# A minibinder against S-adenosylmethionine decarboxylase proenzyme

The surface covered by the binder on S-adenosylmethionine decarboxylase proenzyme, from Pseudomonadota, was largely helical. Alanines and leucines lay among charged side chains, and neighbouring loops and a little of a strand completed the site.

Target sequence: MADGAEPHANLYPVVDNTKDYFIERDGMRYAGNHLLIEVWGGANFDQPDLIDEALCAGALAAGATILHSHFHHFSPYGGVSGVVVLAESHISIHTWPEKSYAAIDVFMCGDCDPKKTLPSIKKLFRPEDIEVSEHKRGVIK

Starting binder, 66 residues: EYSDEEVGEAILDIMADVFGFDLKANRAYQAKEAVKNYPRLKRFFASQGIDLDEALREYAERRRAQ

Predicted structure:
């Protein structure tokens, strides 16, 4: 995103300011939150278009900006490997339809909340079980 | 007549109702992103049995009645 309107005449300010856009919470500074999501059971693990749509809807719900997405389908009933490229980082997925399993990672910096991707993921896959672990990345102590 | 921004705000409100969350931060920006990504959102909502075009029309009608 541009830094706003053109600077005024006679001023050559450093467009970039001293803010590094790291998250500050509870006396800790870090780059972003990274969710590792285990989806077990349910359906649609072999549906690349539905997966694309659900992850993109999830990204929007999380407050992210979608730049690009790509989803590869290994065979008509096979797995899907894909990524959603965000201004705030990414979502990636790999599915095993034969195991009714998907490995998803959601990494987001800024004011995004990656946990808000979970409702659309649950609506798509209708899992029997979903496990989430959260990892702060880029921690400055 | 509805601007892209007004349509985007409606989309965000519908998403919040369906998913049960609140998109208050950066709403103007996210409203524009929602419009930009409308085809993806429409297809996802359709996969869940929701006609997003119809939901938007109903949303707009309720706003006119007020």
């Amino acid at each position: 995103m541009a830094d706003g309107a053109e600077p005024h005449a006679n001023l050559y300010p450093v467009v970039d300011n001293t803010k590094d856009y790291f998250i500050e919470r509870d006396g800790m500074r870090y780059a972003g939150n990274h969710l590792l999501i285990e989806v077990w059971g349910g359906a649609n693990f072999d549906q690349p278009d539905l997966i694309d749509e659900a992850l993109c809807a999830g990204a929007l719900a999380a407050g992210a900006t979608i730049l690009h997405s790509h989803f590869h389908h290994f065979s008509p009933y096979g797995g899907v490997s894909g990524v959603v490229v965000l201004a705030e980082s990414h979502i990636s997925i790999h599915t095993w339809p034969e195991k009714s399993y998907a490995a998803i990672d959601v990494f987001m910096c800024g004011d995004c909340d990656p946990k808000k991707t979970l409702p659309s993921i649950k609506k798509l896959f209708r899992p029997e079980d979903i496990e989430v672990s959260e990892h702060k990345r880029g921690v400055i102590k | 007549e509805y601007s892209d921004e007004e349509v985007g705000e409606a989309i965000l409100d519908i998403m919040a109702d369906v998913f049960g969350f609140d998109l208050k931060a950066n709403r103007a920006y996210q409203a524009k992103e929602a419009v930009k990504n409308y085809p993806r959102l429409k297809r996802f909502f359709a996969s869940q049995g929701i006609d997003l075009d119809e939901a938007l029309r109903e949303y707009a009608e309720r706003r006119r009645a007020q």

Every structure and binding outcome here was computed, and none was measured. Each mutant was made from the best design so far, the incumbent, and compared with it. The first incumbent was the starting binder, which could not be placed on the target with confidence.

## The binder's helices and connecting loop

Arg40Asn put a short, neutral amide in the binder's second helix, replacing an arginine with no assignable target contacts. The predicted affinity of this mutant came out behind the incumbent's. Its placement was also uncertain, so no contact explained the loss.

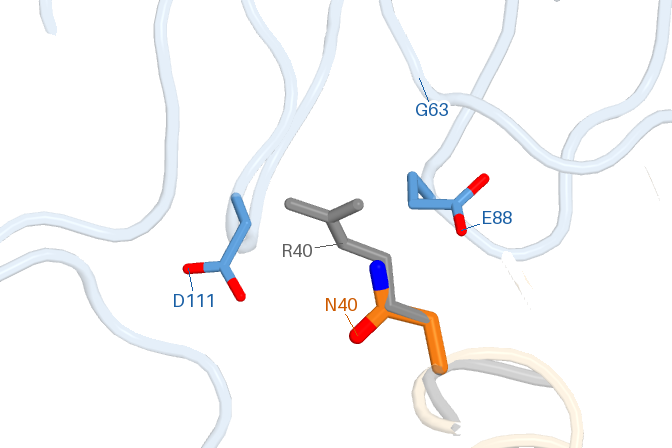
Arg40Asn, with the old binder laid onto the new pose, showing the old side chain in gray, the new in orange, and target Gly63, Glu88 and Asp111 in blue. Dashes in these pictures mark polar contacts in a single prediction; the text goes by what most predictions agree on, which may be fewer bonds.

Leu41Met exchanged the neighbouring branched leucine, its partners equally unknown, for a flexible methionine. Once it was introduced, the modelled interaction weakened. The binder still had no dependable position, and the mutation was dropped.

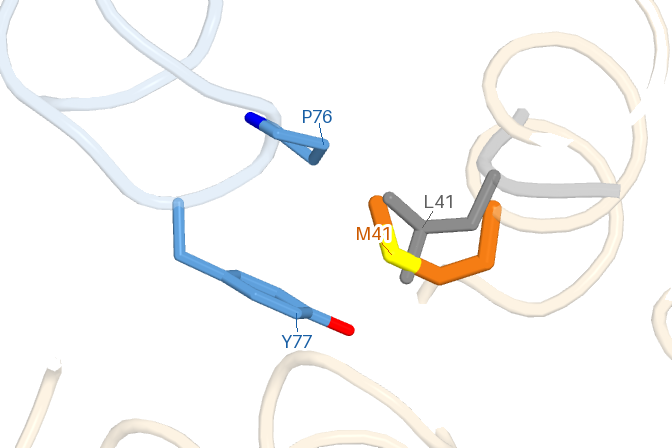
Leu41Met in overlaid binders, with target Pro76 and Tyr77.

Asn26Tyr placed an aromatic ring in the binder's loop, where the small polar asparagine had no established partner. The computed comparison with the incumbent was negative for binding. No trustworthy complex emerged to show why.

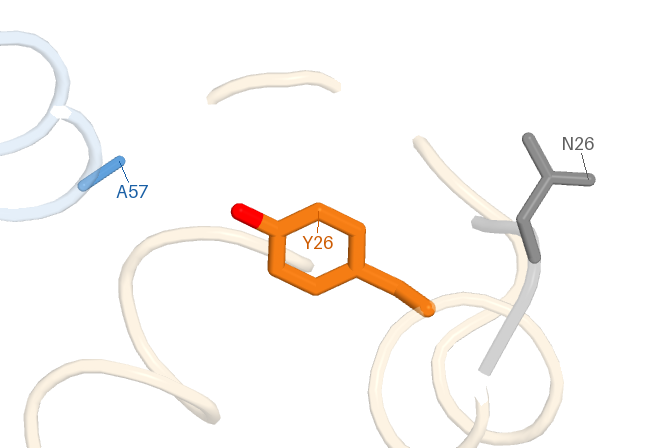
Asn26Tyr in overlaid binders, with target Ala57.

Gln30Tyr replaced a flexible amide of undetermined contacts, early in the second helix, with a rigid ring. In the screen, it was predicted to weaken binding. Where the tyrosine lay against the target remained unresolved.

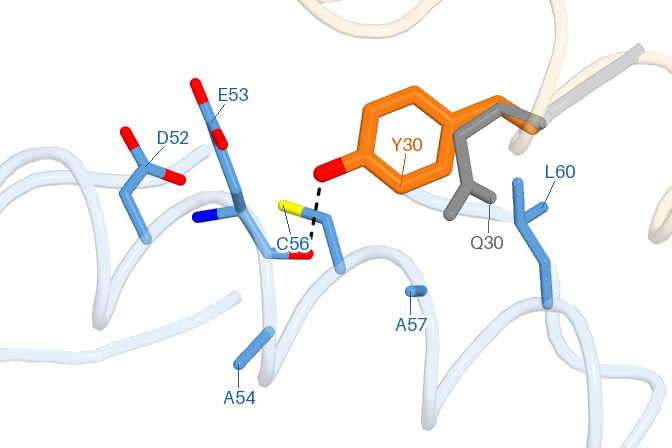
Gln30Tyr in overlaid binders, with target residues including Glu53, Cys56, Ala57 and Leu60.

Ser47Leu added hydrophobic bulk late in the same helix, at a serine with no known partner. Set against the incumbent, its predicted affinity fell short. The extra nonpolar surface did not settle the binder on a site.

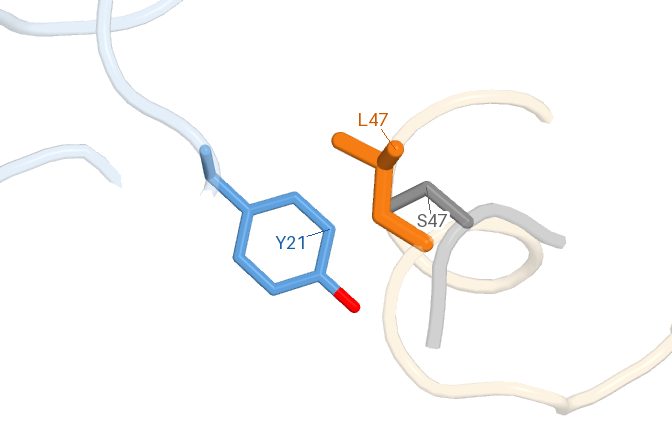
Ser47Leu in overlaid binders, with target Tyr21.

Phe19Asn traded an aromatic ring in the first helix, its contacts undefined, for a small polar group. With this mutation in place, the computed interaction grew weaker. Losing hydrophobic surface may have mattered, but there was no reliable geometry to confirm it.

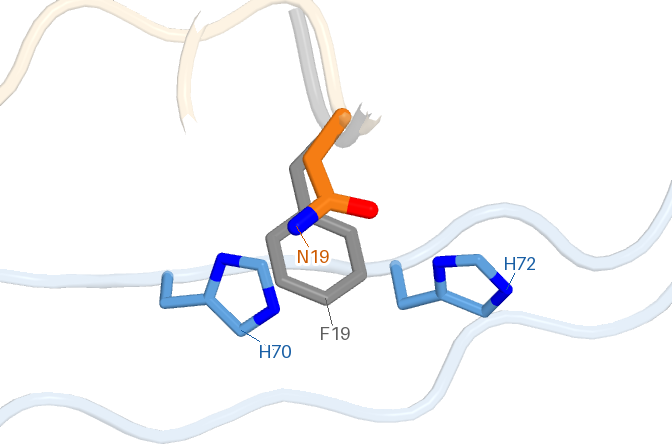
Phe19Asn in overlaid binders, with target His70 and His72.

Val18Ala trimmed the adjacent valine, also without assignable contacts, to a methyl group. Against the incumbent, the computed outcome was unfavourable for binding. Alanine generally suits helices, yet the binder's placement stayed doubtful.

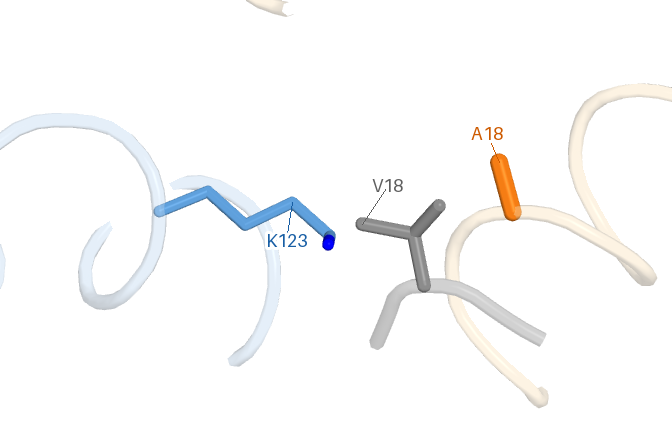
Val18Ala, with target Lys123.

Arg40Tyr swapped the second-helix arginine, its partners still unknown, for an uncharged aromatic residue. The screen predicted weaker binding. Like asparagine, tyrosine removed a positive charge, a possible common cause that the uncertain structures could not establish.

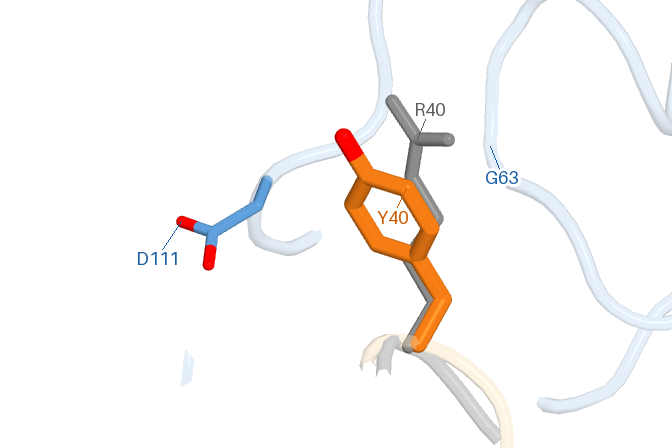
Arg40Tyr in overlaid binders, with target Gly63 and Asp111.

Gln48Glu added a negative charge, with little change of shape, at a second-helix glutamine whose contacts were unresolved. The mutant's predicted affinity trailed the incumbent's. Its model offered no dependable explanation, and the starting binder remained in place.

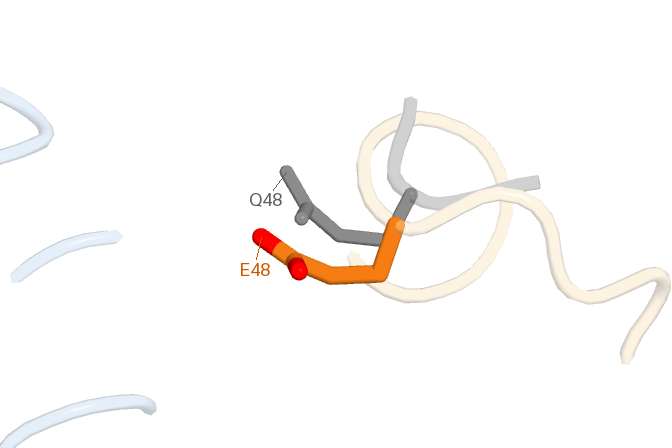
Gln48Glu in overlaid binders, with no target residue close enough to draw.

Ala25Lys gave the loop a long, positive side chain in place of an alanine with no defined partner. Once it was introduced, the modelled interaction strengthened, and this mutant became the incumbent. The binder now took a credible position on the target, although Lys25 itself made no consistent contact there. Direct contacts therefore did not explain the gain.

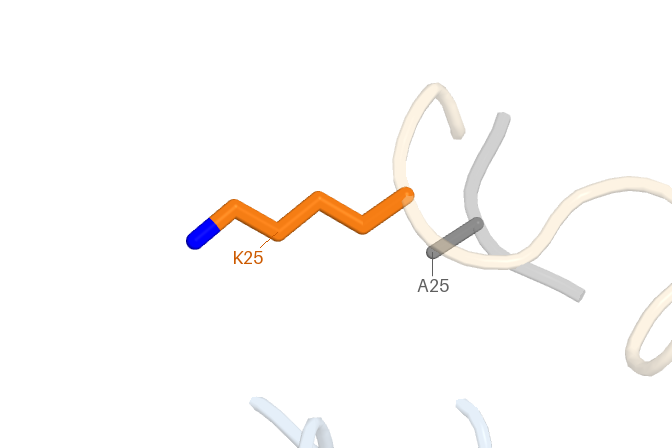
Ala25Lys, with no target residue within drawing distance.

## The target's helical face and its borders

Phe19Tyr added a hydroxyl to a ring that, in the new incumbent, rested against target Ala61, Pro119, Ser120 and Lys123. The computed outcome was strongly negative for binding, and phenylalanine stayed. The mutant could no longer be placed reliably. A plausible reading was that this partly nonpolar patch offered neither room nor a hydrogen-bond partner for the hydroxyl.

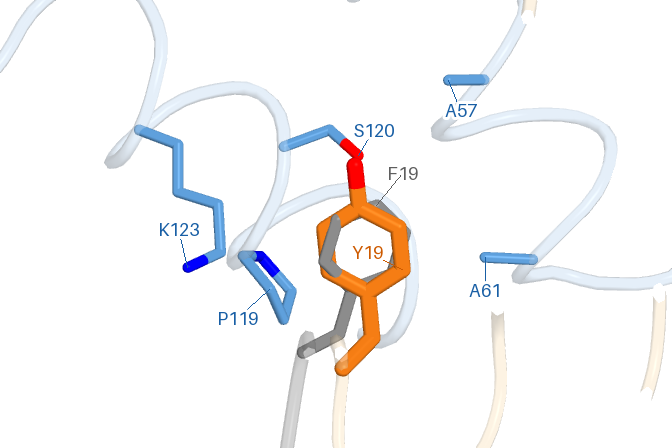
Phe19Tyr, with target Ala57, Ala61, Pro119, Ser120 and Lys123.

Gln30Glu turned an amide lying against target Gly63 into a carboxylate. It was predicted to leave binding about unchanged and was not carried forward. Glutamate kept the same contact, suggesting that shape mattered more than charge here. That would also fit the earlier loss with bulky tyrosine, although that mutant had a different background.

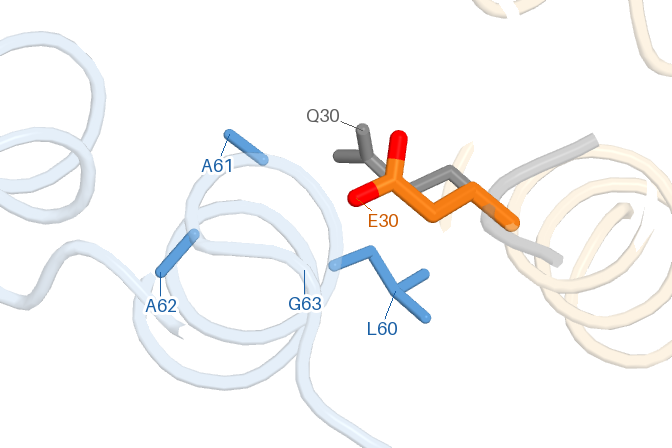
Gln30Glu, with target Leu60, Ala61, Ala62 and Gly63.

Asn26Arg lengthened a loop residue that hydrogen-bonded to target Asp111. Its predicted affinity came out behind the incumbent's, so asparagine was retained. Arginine lay against Asp111, hydrogen-bonded to the backbone of target Gly63 and formed a salt bridge with target Glu88, but binder Met15 lost its contact with target Leu60. A large residue here, arginine or perhaps the earlier tyrosine, may have disturbed the binder's seating. New polar contacts have to be weighed against packing lost elsewhere.

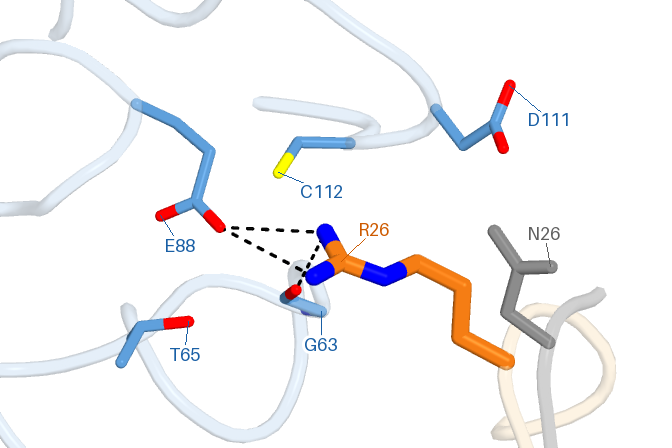
Asn26Arg, with target Gly63, Thr65, Glu88, Asp111 and Cys112.

Arg40Lys kept the positive charge of a second-helix residue that leaned on target Cys56 and Ile66. With lysine in place, the modelled interaction strengthened greatly, and the mutation joined Ala25Lys in the incumbent. Lys40 still touched Cys56 and, while giving up Ile66, made a salt bridge with target Asp52 and a hydrogen bond to target Ser69. Binder Val18 also gained contact with target Lys123. The compact ammonium group probably fitted these polar partners better than arginine's broad guanidinium, while supplying the charge that asparagine and tyrosine lacked.

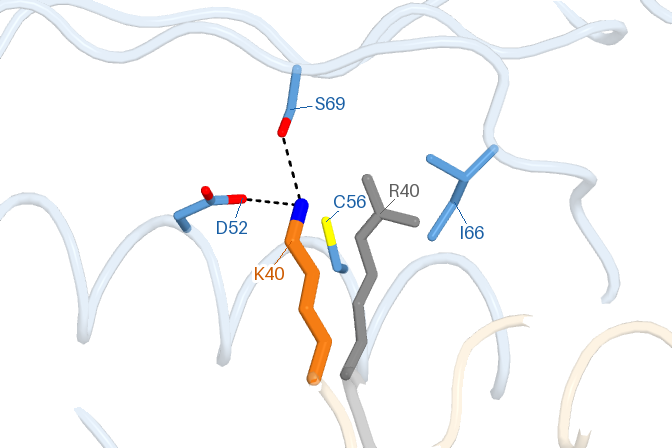
Arg40Lys, with target Asp52, Cys56, Ile66 and Ser69.

## The target loop around Thr65

Tyr29Lys replaced a tyrosine near the start of the second helix that hydrogen-bonded to target Thr65. The computed comparison was positive for binding, and the mutation was kept. Lys29 preserved the bond to Thr65 and added a hydrogen bond to the backbone of target Gly63 and a salt bridge with target Glu88. A flexible chain ending in a charged donor seemed well suited to this cluster of oxygen atoms.

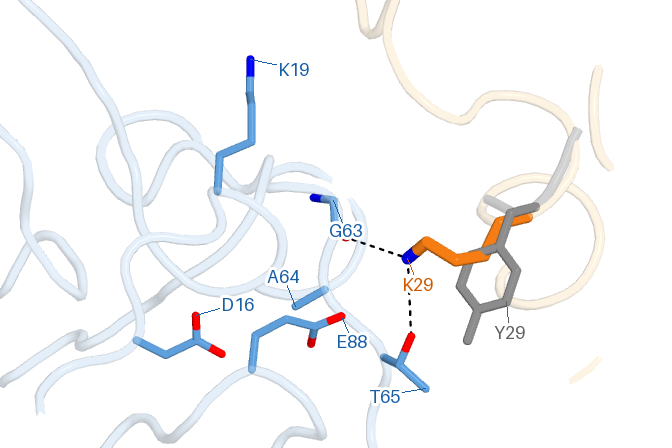
Tyr29Lys, with target residues including Gly63, Ala64, Thr65 and Glu88.

Glu33His, one helical turn along, put an imidazole ring where glutamate had rested against target Thr65. In the screen, it was predicted to weaken binding sharply, and it was discarded. His33 touched Thr65 and hydrogen-bonded to it, but binder Lys29 lost its own bond to that threonine. The histidine may have competed with the lysine, or removing the negative charge may have left Lys29 less well positioned. The exchange of bonds alone did not clearly explain so large a loss.

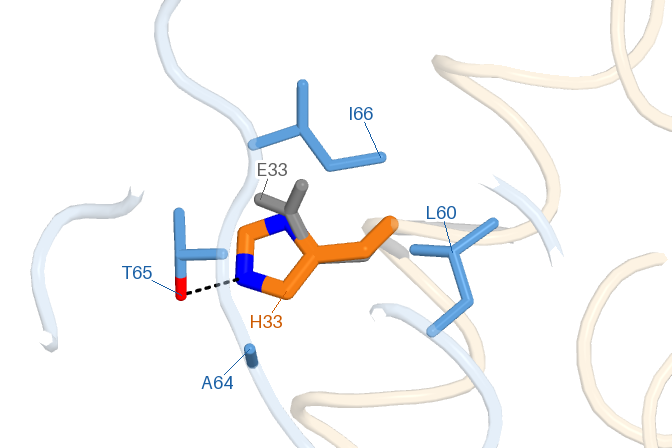
Glu33His, with target Leu60, Ala64, Thr65 and Ile66.

## The target helix from Lys116 to Lys123

Phe21Val shrank a binder loop residue that contacted target Ala61, Lys116 and Pro119. The predicted affinity of this mutant came out ahead, making it the incumbent. Val21 touched only Lys116, while binder Phe19 gained contact with target Ala57. The smaller side chain may have let that nearby ring settle more fully against the target.

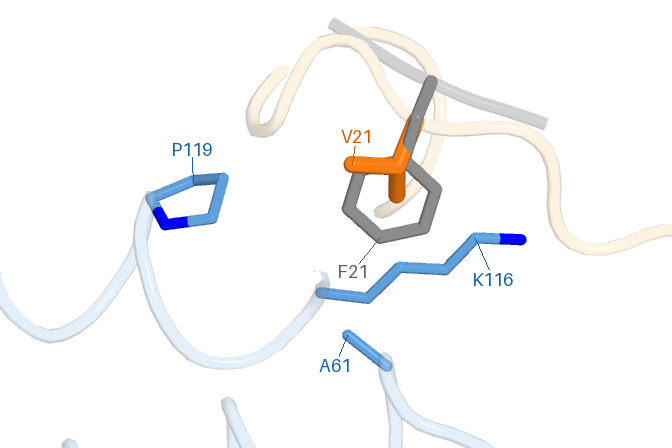
Phe21Val, with target Ala61, Lys116 and Pro119.

Phe19Val made the same substitution in the first helix, where the ring now met target Ala57, Ala61, Pro119, Ser120 and Lys123. Once it was introduced, the modelled interaction weakened, and the incumbent stood. Val19 reached only Lys123. Binder Val18 gained a backbone hydrogen bond to that lysine and binder Val21 picked up target Pro119, but binder Asn37 and Leu41 both lost target Leu60. Valine was probably too small to span the patch. Together with the asparagine and tyrosine mutants, this pointed to a need for a large, wholly nonpolar side chain.

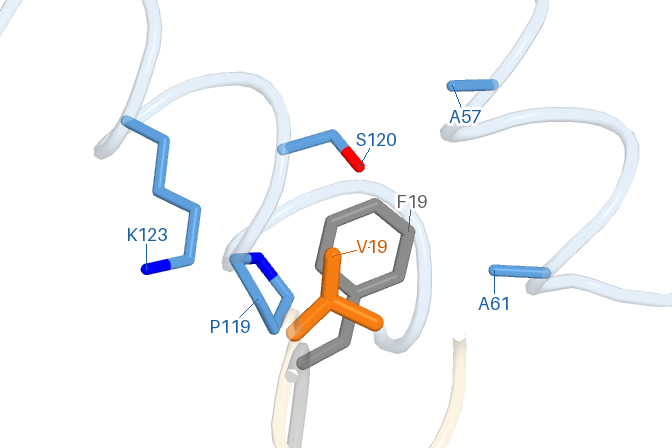
Phe19Val, with target Ala57, Ala61, Pro119, Ser120 and Lys123.

## The interface as a whole

The best design of the series was Ala25Lys + Arg40Lys + Tyr29Lys + Phe21Val. It had a confidently modelled interface and was predicted to bind far better than the starting binder.

Final sequence: EYSDEEVGEAILDIMADVFGVDLKKNRAKQAKEAVKNYPKLKRFFASQGIDLDEALREYAERRRAQ

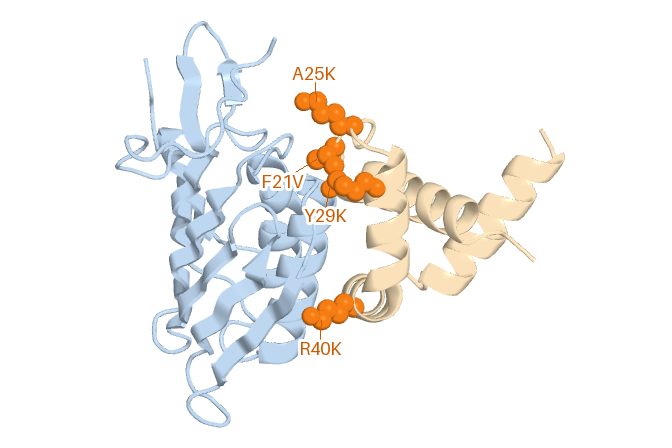
The final complex, with the target in pale blue, the binder in pale orange and the side chains that differ from the start as orange spheres.

The predictions favoured a hydrophobic centre, with binder Met15, Phe19, Leu23, Leu41 and Phe44 covering the target surface around Ala57, Leu60, Ala61 and Ser120. Phenylalanine was preferred to every alternative tried at binder position 19, whereas position 21 did better with the smaller valine. Met15, Leu23 and Phe44 were never varied, so their roles rested on modelled contacts alone.

Around that centre, the predictions favoured lysines able to reach both an acid and a hydrogen-bond acceptor: binder Lys40 with target Asp52 and Ser69, and binder Lys29 with target Glu88, Thr65 and the Gly63 backbone. Binder Arg43 also formed a salt bridge, with target Glu53. Lysine was preferred to alanine at binder position 25 and finally lay against target Asp111, though its initial benefit went unexplained. Binder position 30 accepted glutamine or glutamate.

The changes to avoid, by these predictions, were shrinking the ring or adding a hydroxyl at binder position 19, adding bulk at 26, placing histidine at 33 and removing the positive charge at 40. Overall, the models favoured a snug nonpolar centre, bordered by polar contacts that did not displace those already made.